# Reshaping a nanobody against a single-stranded DNA-binding protein

The target was a single-stranded DNA-binding protein from Mucilaginibacter, or possibly one domain of it.

Target sequence: MLNRNTVNKVILMGYISNAPRWHKVESQLFLCFTLVTTERIKTVGEQQVHEEQHKVSVPANLADADVLVKGTTLYLQGRLQTKMVLDENKVRHYRSEIVALGIEPIEIKTPVLAQTAIH

Starting nanobody: QVQLVESGGGLVQAGGSLRLSCTASGRTENIYRMAWFRQAPGKERDRVSAIYLRVNFLWYHDSVKGRFTISRDNAKNTVYLQMNSLKPEDTAVYYCAANPRRFGVRAGRNEYWGQGTQVTVSS

The predicted pose of the binder on its target:
């Protein structure tokens, strides 16, 4: 049954910044990586490029590990999930991650006129 | 509901070229991804190249990068594999495969397969 009272939906387009790794949680296997998105943020008198890093977990049934490698640009639909992790001192840390519900590789071409083109 | 027919295989000397074709028929409007696989005797079937038709994303196995090029002709519902600088280790039966599902249950899996075409590269 759909959750008619709330929405938990994430849509991202960005690139994989590290080598993905497989991670098993109980009996489920996920391909995990960091996805970077960039945007321009206006400040007084100047535009700056902002990078945001997103922790992504892709269920194995959606993961193509040959394609999902460092440097791949992708489109992702997913849900946000908060995990609690204990460190070695038993201090609780809360980490947001995105569980992919749909994913596909894409090719993004940088516009010729872009003043903020990344090297 | 989708049929794939490969052609263009044959015998060629090392350093030569071949172009494989895979023509799709049937309910081709739902094909999301097409790929080339190859299988040498006694070895597992390996993916050589893929094309994501709606987004035109191309993928190549490292062993063929720079030598093989995947392309398509939408008017003919045909995907090509141009194979240059062929080596004896490229000898295999080449299979065309298609997956109709965007965001499918098992991404990277293929639902439809062709019968294969033999490529033999002599030294």
């Amino acid at each position: 049954m759909l959750n008619r009272n709330t929405v938990n939906k994430v849509i991202l387009m960005g690139y994989i910044s590290n080598a993905p790794r497989w991670h098993k949680v109980e009996s489920q296997l996920f391909l995990c990586f960091t996805l970077v998105t960039t945007e321009r943020i206006k400040t007084v008198g100047e535009q700056q490029v902002h990078e945001e890093q997103h922790k992504v977990s892709v269920p194995a049934n959606l993961a193509d590990a040959d394609v999902l490698v460092k440097g791949t640009t992708l489109y992702l639909q997913g849900r946000l999930q908060t995990k609690m992790v204990l460190d070695e001192n038993k201090v609780r840390h809360y980490r947001s991650e995105i569980v992919a519900l749909g994913i596909e590789p894409i090719e993004i071409k940088t516009p010729v006129l872009a003043q903020t083109a990344i090297h | 509901q989708v049929q794939l027919v490969e052609s263009g295989g044959g015998l060629v000397q090392a350093g030569g070229s071949l172009r494989l074709s895979c023509t799709a028929s049937g309910r081709t409007e739902n094909i999301y991804r097409m790929a080339w696989f190859r299988q040498a005797p006694g070895k597992e079937r390996d993916r050589v190249s893929a094309i994501y038709l709606r987004v035109n994303f191309l993928w190549y196995h490292d062993s063929v990068k720079g030598r093989f090029t995947i392309s398509r002709d939408n008017a003919k519902n045909t995907v090509y594999l141009q194979m240059n600088s062929l080596k004896p280790e490229d000898t295999a039966v080449y299979y065309c495969a298609a997956n109709p599902r965007r965001f499918g249950v098992r991404a990277g899996r293929n639902e439809y397969w062709g019968q294969g075409t033999q490529v033999t590269v002599s030294s």

The site combined the target's Asn61 to Val67 stretch, with its acidic Asp64 and Asp66, and a strand running from Leu101 to Pro105 into a loop at Ile106. The nanobody met the aspartates with Arg33 in CDR1 and Arg47 in the framework. Its CDR2 covered the target's nonpolar Val67, Pro105 and Ile106, while CDR3 reached Asn61 and the strand.

Numbering is sequential along each chain, not by an antibody scheme, and every substitution was made in the nanobody. All structures and binding effects here, however plausible, were computed rather than measured.

## Trial 1: Phe57Leu + Gly104Tyr + Arg106His

In the starting design, Phe57 in CDR2 lay against the target's Val67, Pro105 and Ile106. In CDR3, Gly104 grazed target Asn61 and Leu62, and Arg106 shared a backbone hydrogen bond with Asn61.

The variant was a far poorer predicted binder, with no reliable placement on the target. A tyrosine may have crowded the loop where glycine had been, but the three effects could not be separated.

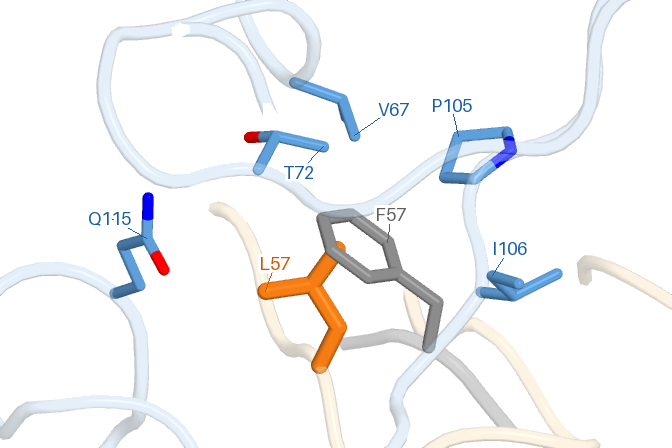
Phe57Leu, with the old side chain in gray and the new in orange, beside target residues in blue, including Val67, Pro105 and Ile106. The close-ups each come from a single predicted structure, whose polar contacts are dashed; the description keeps to bonds found in a majority of the models.

## Trial 2: Arg102Trp + Phe103Asp

Both positions were in CDR3. Arg102 formed a salt bridge with target Glu104, and Phe103 rested on target Tyr75, Gly102, Ile103 and Glu104.

The calculation strongly disfavored the pair. It gave no trustworthy complex, but removing a positive charge and adding a negative one near the target's Glu104 plausibly caused repulsion.

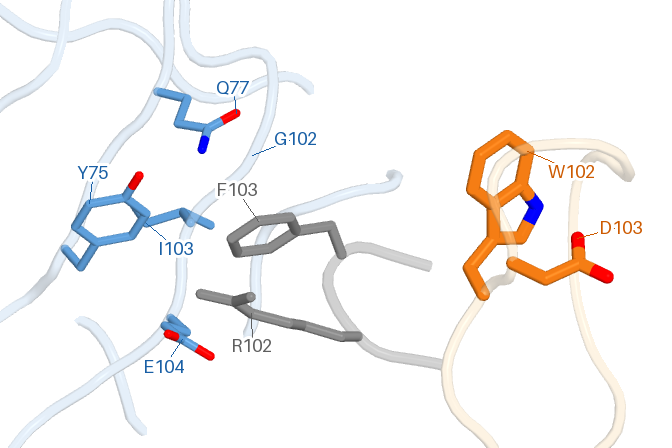
Arg102Trp + Phe103Asp laid onto the earlier pose, beside target Tyr75, Gln77 and Gly102 to Glu104.

## Trial 3: Trp59His + Val105Glu + Ala107Lys

Trp59 in CDR2 covered target Asp66 and Val67 and hydrogen-bonded to the Asp66 backbone. Val105 and Ala107 in CDR3 bonded through their backbones to target Asn61, with Ala107 also touching Leu62.

This was a large predicted loss, so the starting design remained the running best. The new contacts could not be established. A glutamate may have been unwelcome near this acidic surface, though nothing isolated it.

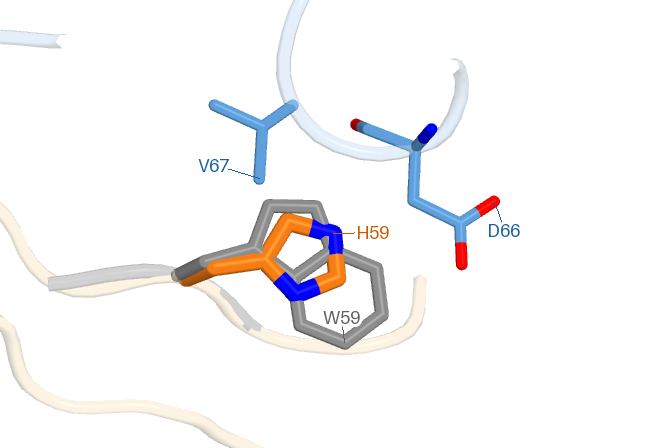
Trp59His laid onto the earlier pose, next to target Asp66 and Val67.

## Trial 4: Val55Thr + Ala107Gly

Val55 in CDR2 leaned on the target's Ile106, while Ala107 held target Asn61 and Leu62.

The variant was more likely to bind, by the model, and became the running best. Threonine has roughly valine's shape but carries a hydroxyl, and Thr55 kept the Ile106 contact while adding a hydrogen bond to the backbone of target Pro105. Gly107 only brushed Asn61, and the nanobody's Arg102 lost its salt bridge. The new bond may have outweighed these losses, or glycine may have let CDR3 relax.

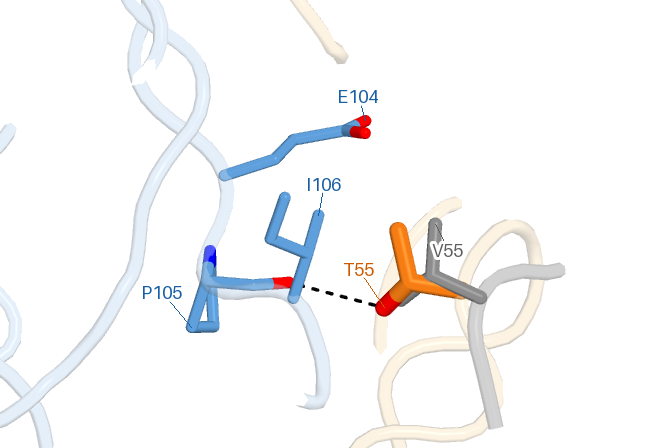
Val55Thr beside the target's Glu104, Pro105 and Ile106.

## Trial 5: Tyr32Asp + Tyr52Asp + Arg109Lys

Tyr52 in CDR2 hydrogen-bonded to target Asp64 and sat against Pro105. Neither Tyr32 in CDR1 nor Arg109 in CDR3 had a lasting contact in the running best.

The result was expected to be a much weaker binder, and no dependable pose emerged. Likely contributors were the loss of the Tyr52 ring and the arrival of two carboxylates at an acidic site.

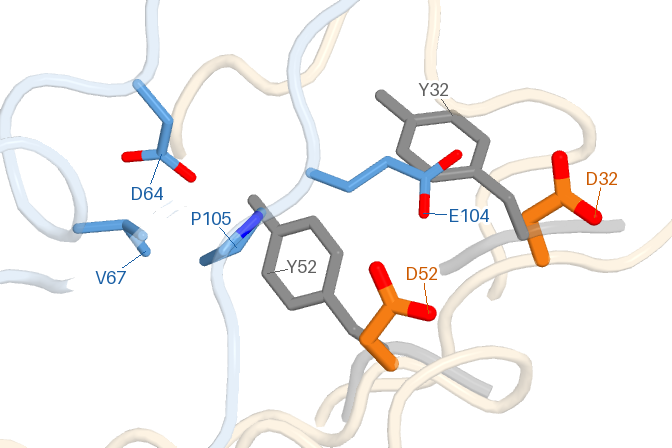
Tyr32Asp + Tyr52Asp with target Asp64, Val67, Glu104 and Pro105.

## Trial 6: Arg33Asn + Trp59Lys + Gly107His

Arg33 paired with the target's Asp64, Trp59 lay over its Asp66 and Val67, and Gly107 skimmed its Asn61.

The calculation disfavored this set. In a shifted pose, Lys59 reproduced the tryptophan's contacts, His107 still skimmed Asn61, and the nanobody's Tyr32 gained a hydrogen bond to the backbone of target Ile103. The short, neutral Asn33 had no steady partner, making the lost salt bridge a reasonable suspect.

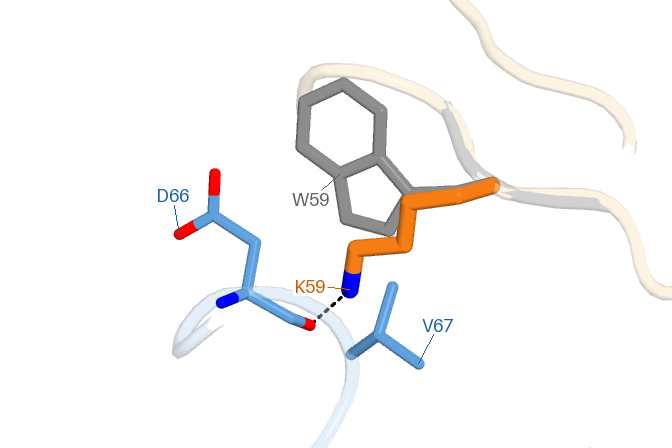
Trp59Lys by target Asp66 and Val67, with the old binder laid onto the new pose.

## Trial 7: Tyr52Arg + Arg102Ala

Tyr52 spanned the two halves of the site, from target Asp64 to Pro105. Arg102 no longer had a regular contact.

By the model, the variant was far less likely to bind, and it could not be placed with confidence. Arginine might seem a natural partner for Asp64, but position 52 had now fared badly with either charge. That suggested a need for tyrosine's ring and hydroxyl, although neither replacement was tested alone.

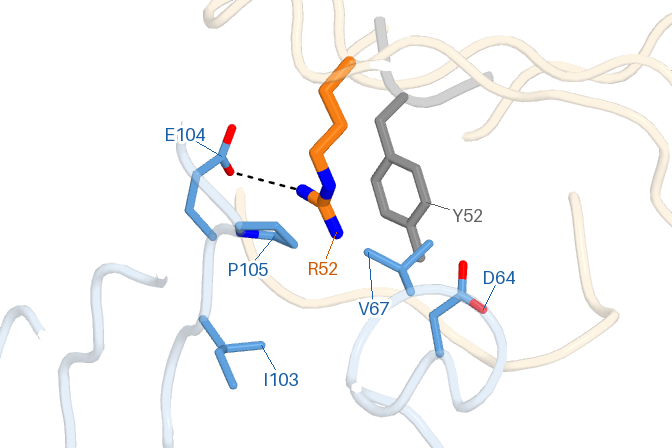
Tyr52Arg among target Asp64, Val67 and Ile103 to Pro105.

## Trial 8: Phe57Val + Trp59His + Gly107Leu

Phe57 covered the target's Val67, Pro105 and Ile106, and Trp59 its Asp66 and Val67. Gly107 was just within reach of target Asn61.

Predicted binding was essentially unchanged, and the running best stayed. Val57 traded Val67 for target Ile108, His59 kept both neighbors without the hydrogen bond, and Leu107 made no stable contact. The nanobody's Tyr32 settled against target Glu104. Smaller side chains evidently could serve at 57 and 59, so Trp59His alone probably did not explain trial 3.

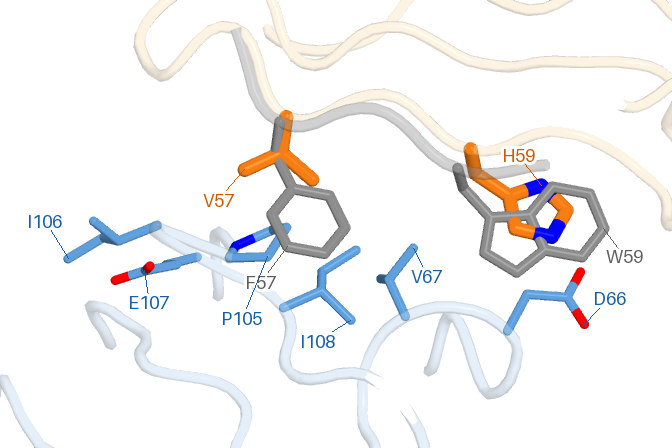
Phe57Val + Trp59His with target Asp66, Val67 and Pro105 to Ile108.

## Trial 9: Phe103Trp + Gly108Ser

In the running best, Phe103 nestled against target Tyr75, Gln77, Gly102 and Glu104. Gly108, further along CDR3, had no consistent partner.

The calculation rated the variant about level, and it was not kept. Neither new residue held a contact with the target. The contacts did not explain why losing the phenylalanine's packing cost so little, but that packing appeared dispensable.

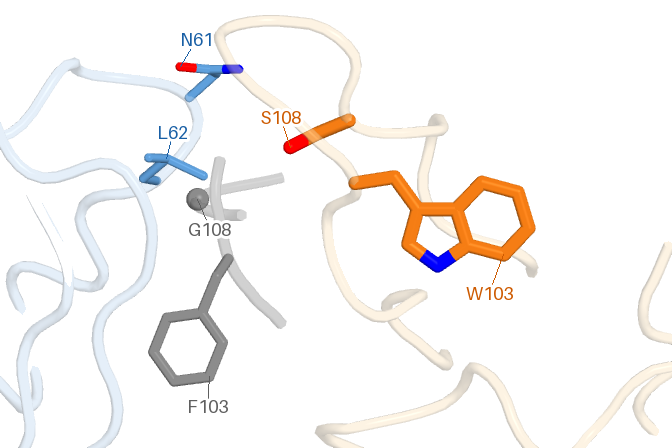
Phe103Trp + Gly108Ser with target Asn61 and Leu62, the old binder laid onto the new pose.

## Trial 10: Phe57Tyr + Val105Leu + Arg106Pro

Phe57 sat on the target's nonpolar patch of Val67, Pro105 and Ile106. Val105 scarcely reached target Leu101, and Arg106 lay against target Asn61.

A predicted gain made this the new running best. The pose shifted, and Tyr57 kept the patch while extending to target Glu107. The longer Leu105 fitted against target Gln77 and Leu101, and Pro106 lay along target Gly102, Ile103 and Glu104. Fuller coverage of the strand, perhaps with proline stiffening CDR3, was the likely reason, but the credit belonged to the three together.

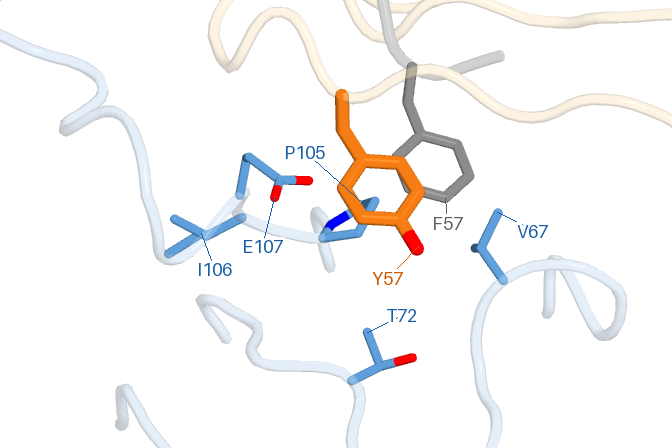
Phe57Tyr beside target Val67, Thr72 and Pro105 to Glu107.

## Trial 11: Asn30Ser + Asn99Arg + Phe103Ser

Asn30 in CDR1 and Asn99 in CDR3 made no steady contact with the target, and in the new pose neither did Phe103.

The outcome was a large predicted loss. Arg99 lightly touched target Ala63 and Asp64, while the nanobody's Arg33 lost its Asp64 salt bridge and Leu105 left target Gln77 and Leu101. Both serines stayed unengaged, though Tyr32 gained a bond to the backbone of target Ile103. The bulky arginine may have disturbed the arrangement around Asp64.

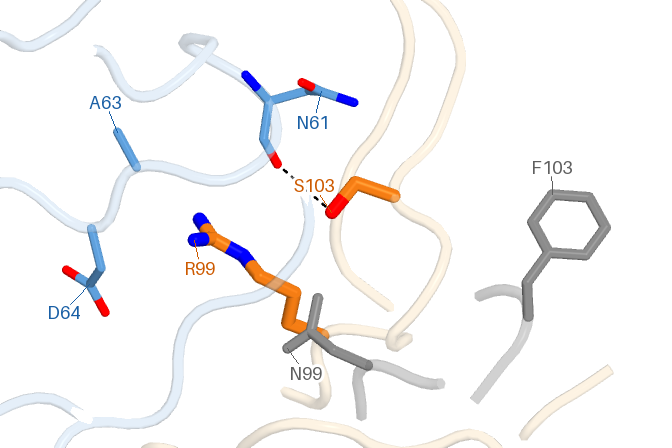
Asn99Arg + Phe103Ser with the target's Asn61, Ala63 and Asp64.

## Trial 12: Asn30Ser + Arg109Ala

Neither Asn30 nor Arg109 had a persistent partner on the target.

The variant was about as likely to bind as the running best, by the model, and was set aside. The new residues also stayed out of the interface. With Asn30Ser apparently harmless here, suspicion for trial 11 moved toward the other two substitutions.

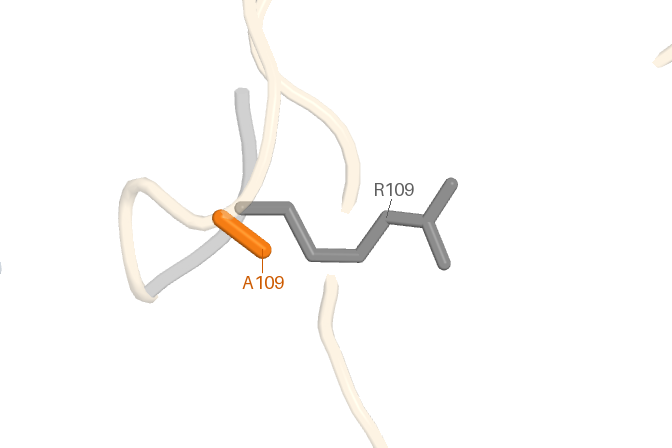
Arg109Ala, with no target residue near enough to draw.

## Trial 13: Gly104Thr + Asn110Tyr

Gly104 and Asn110 both lay in CDR3 without stable target contacts, the glycine directly before Leu105.

The pair gave a poorer predicted binder. Neither new side chain engaged the target, but the pose moved. The salt bridge to target Glu104, held by Arg101 in the running best, passed to Arg102. The nanobody's Phe103 met target Gly102, while Leu105 lost target Gln77 and Leu101. The effect was probably indirect, perhaps because the loop needed glycine's backbone freedom to seat the leucine.

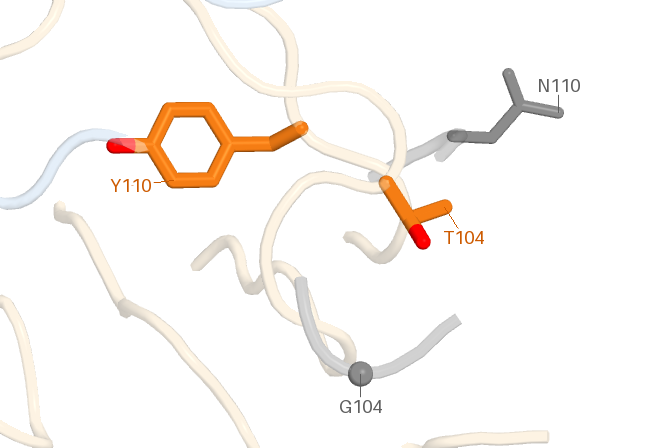
Gly104Thr + Asn110Tyr, with the old binder laid onto the new pose and no target residue close enough to show.

## Trial 14: Arg33Gln + Tyr52Asn + Arg101Asp

Arg33 and Arg101 formed salt bridges with target Asp64 and Glu104, respectively. Tyr52 hydrogen-bonded to Asp64 and pressed against target Val67 and Pro105.

This variant was expected to be a far weaker binder. Gln33 and Asp101 had no steady contacts, and Asn52 bonded to Glu104 instead. As the pose shifted, Leu105 lost target Gln77, and Pro106 lost target Gly102 and Ile103. Removing two positive charges and adding a negative one probably undid the electrostatic match.

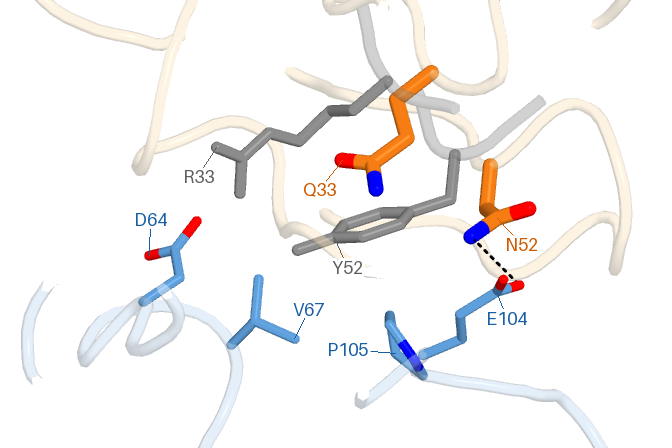
Arg33Gln + Tyr52Asn with target Asp64, Val67, Glu104 and Pro105.

## Trial 15: Asn56Gly + Asn99Arg

Asn56 sat between Thr55 and Tyr57 in CDR2. Like Asn99, it had no regular contact with the target.

The calculation heavily disfavored the variant, and the running best stood. Arg99 formed a salt bridge with target Asp64, Arg47 packed against that aspartate, and Thr55 met target Glu104, while Tyr57 lost target Val67. These contacts did not account for so large a drop. Both variants carrying Arg99 fared badly, hinting at crowding, though Gly56 may also have loosened CDR2.

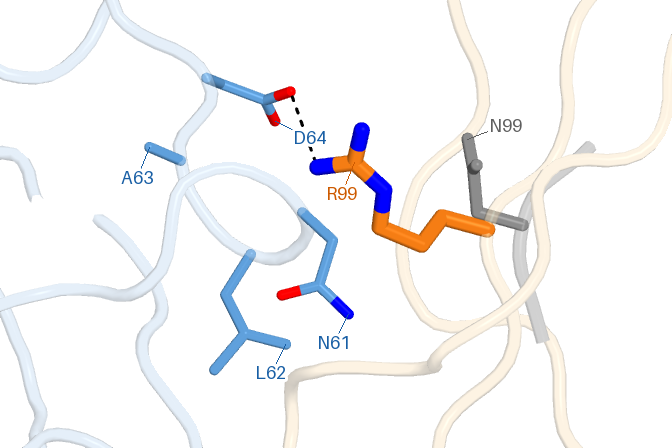
Asn99Arg beside the target's Asn61 to Asp64.

## The best design

The design from trial 10 finished on top. It carried Val55Thr + Phe57Tyr + Val105Leu + Arg106Pro + Ala107Gly and was a far better predicted binder than the start, with a confidently modelled interface.

Final sequence: QVQLVESGGGLVQAGGSLRLSCTASGRTENIYRMAWFRQAPGKERDRVSAIYLRTNYLWYHDSVKGRFTISRDNAKNTVYLQMNSLKPEDTAVYYCAANPRRFGLPGGRNEYWGQGTQVTVSS

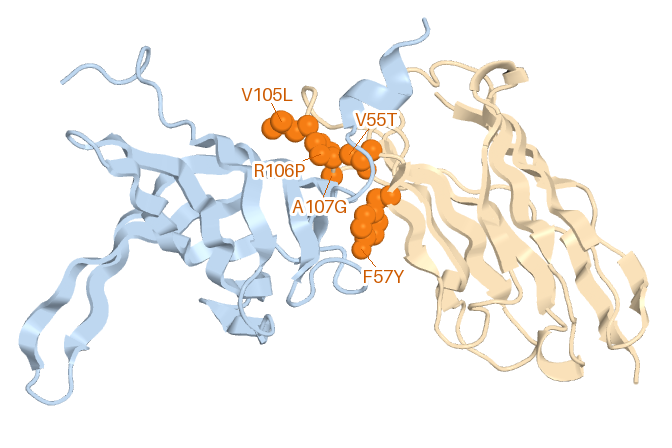
The whole final complex, with the target in pale blue, the nanobody in pale orange and the side chains that differ from the start as orange spheres.

## What this target wants

The predictions favored well-placed positive charge: Arg33 and Arg47 at the target's Asp64, Arg47 also at Asp66, and Arg101 at Glu104. They also favored keeping Tyr52, which offered a hydrogen bond to target Asp64 and a ring for Val67 and Pro105.

Around those anchors, the preferred design covered the target from Leu101 to Glu107 with a small hydroxyl side chain at 55, tyrosine at 57, and nonpolar leucine and proline at 105 and 106. Trp59 covered target Asp66 and Val67, although one variant with smaller residues at 57 and 59 held level.

The calculation disfavored every variant that added an acidic residue, replaced Arg33 or Tyr52, put arginine at 99, or enlarged the nanobody's Gly104. Because substitutions always came in groups, these are patterns rather than isolated effects. Overall, the predictions favored preserving the charged anchors and improving the fit along the target's strand.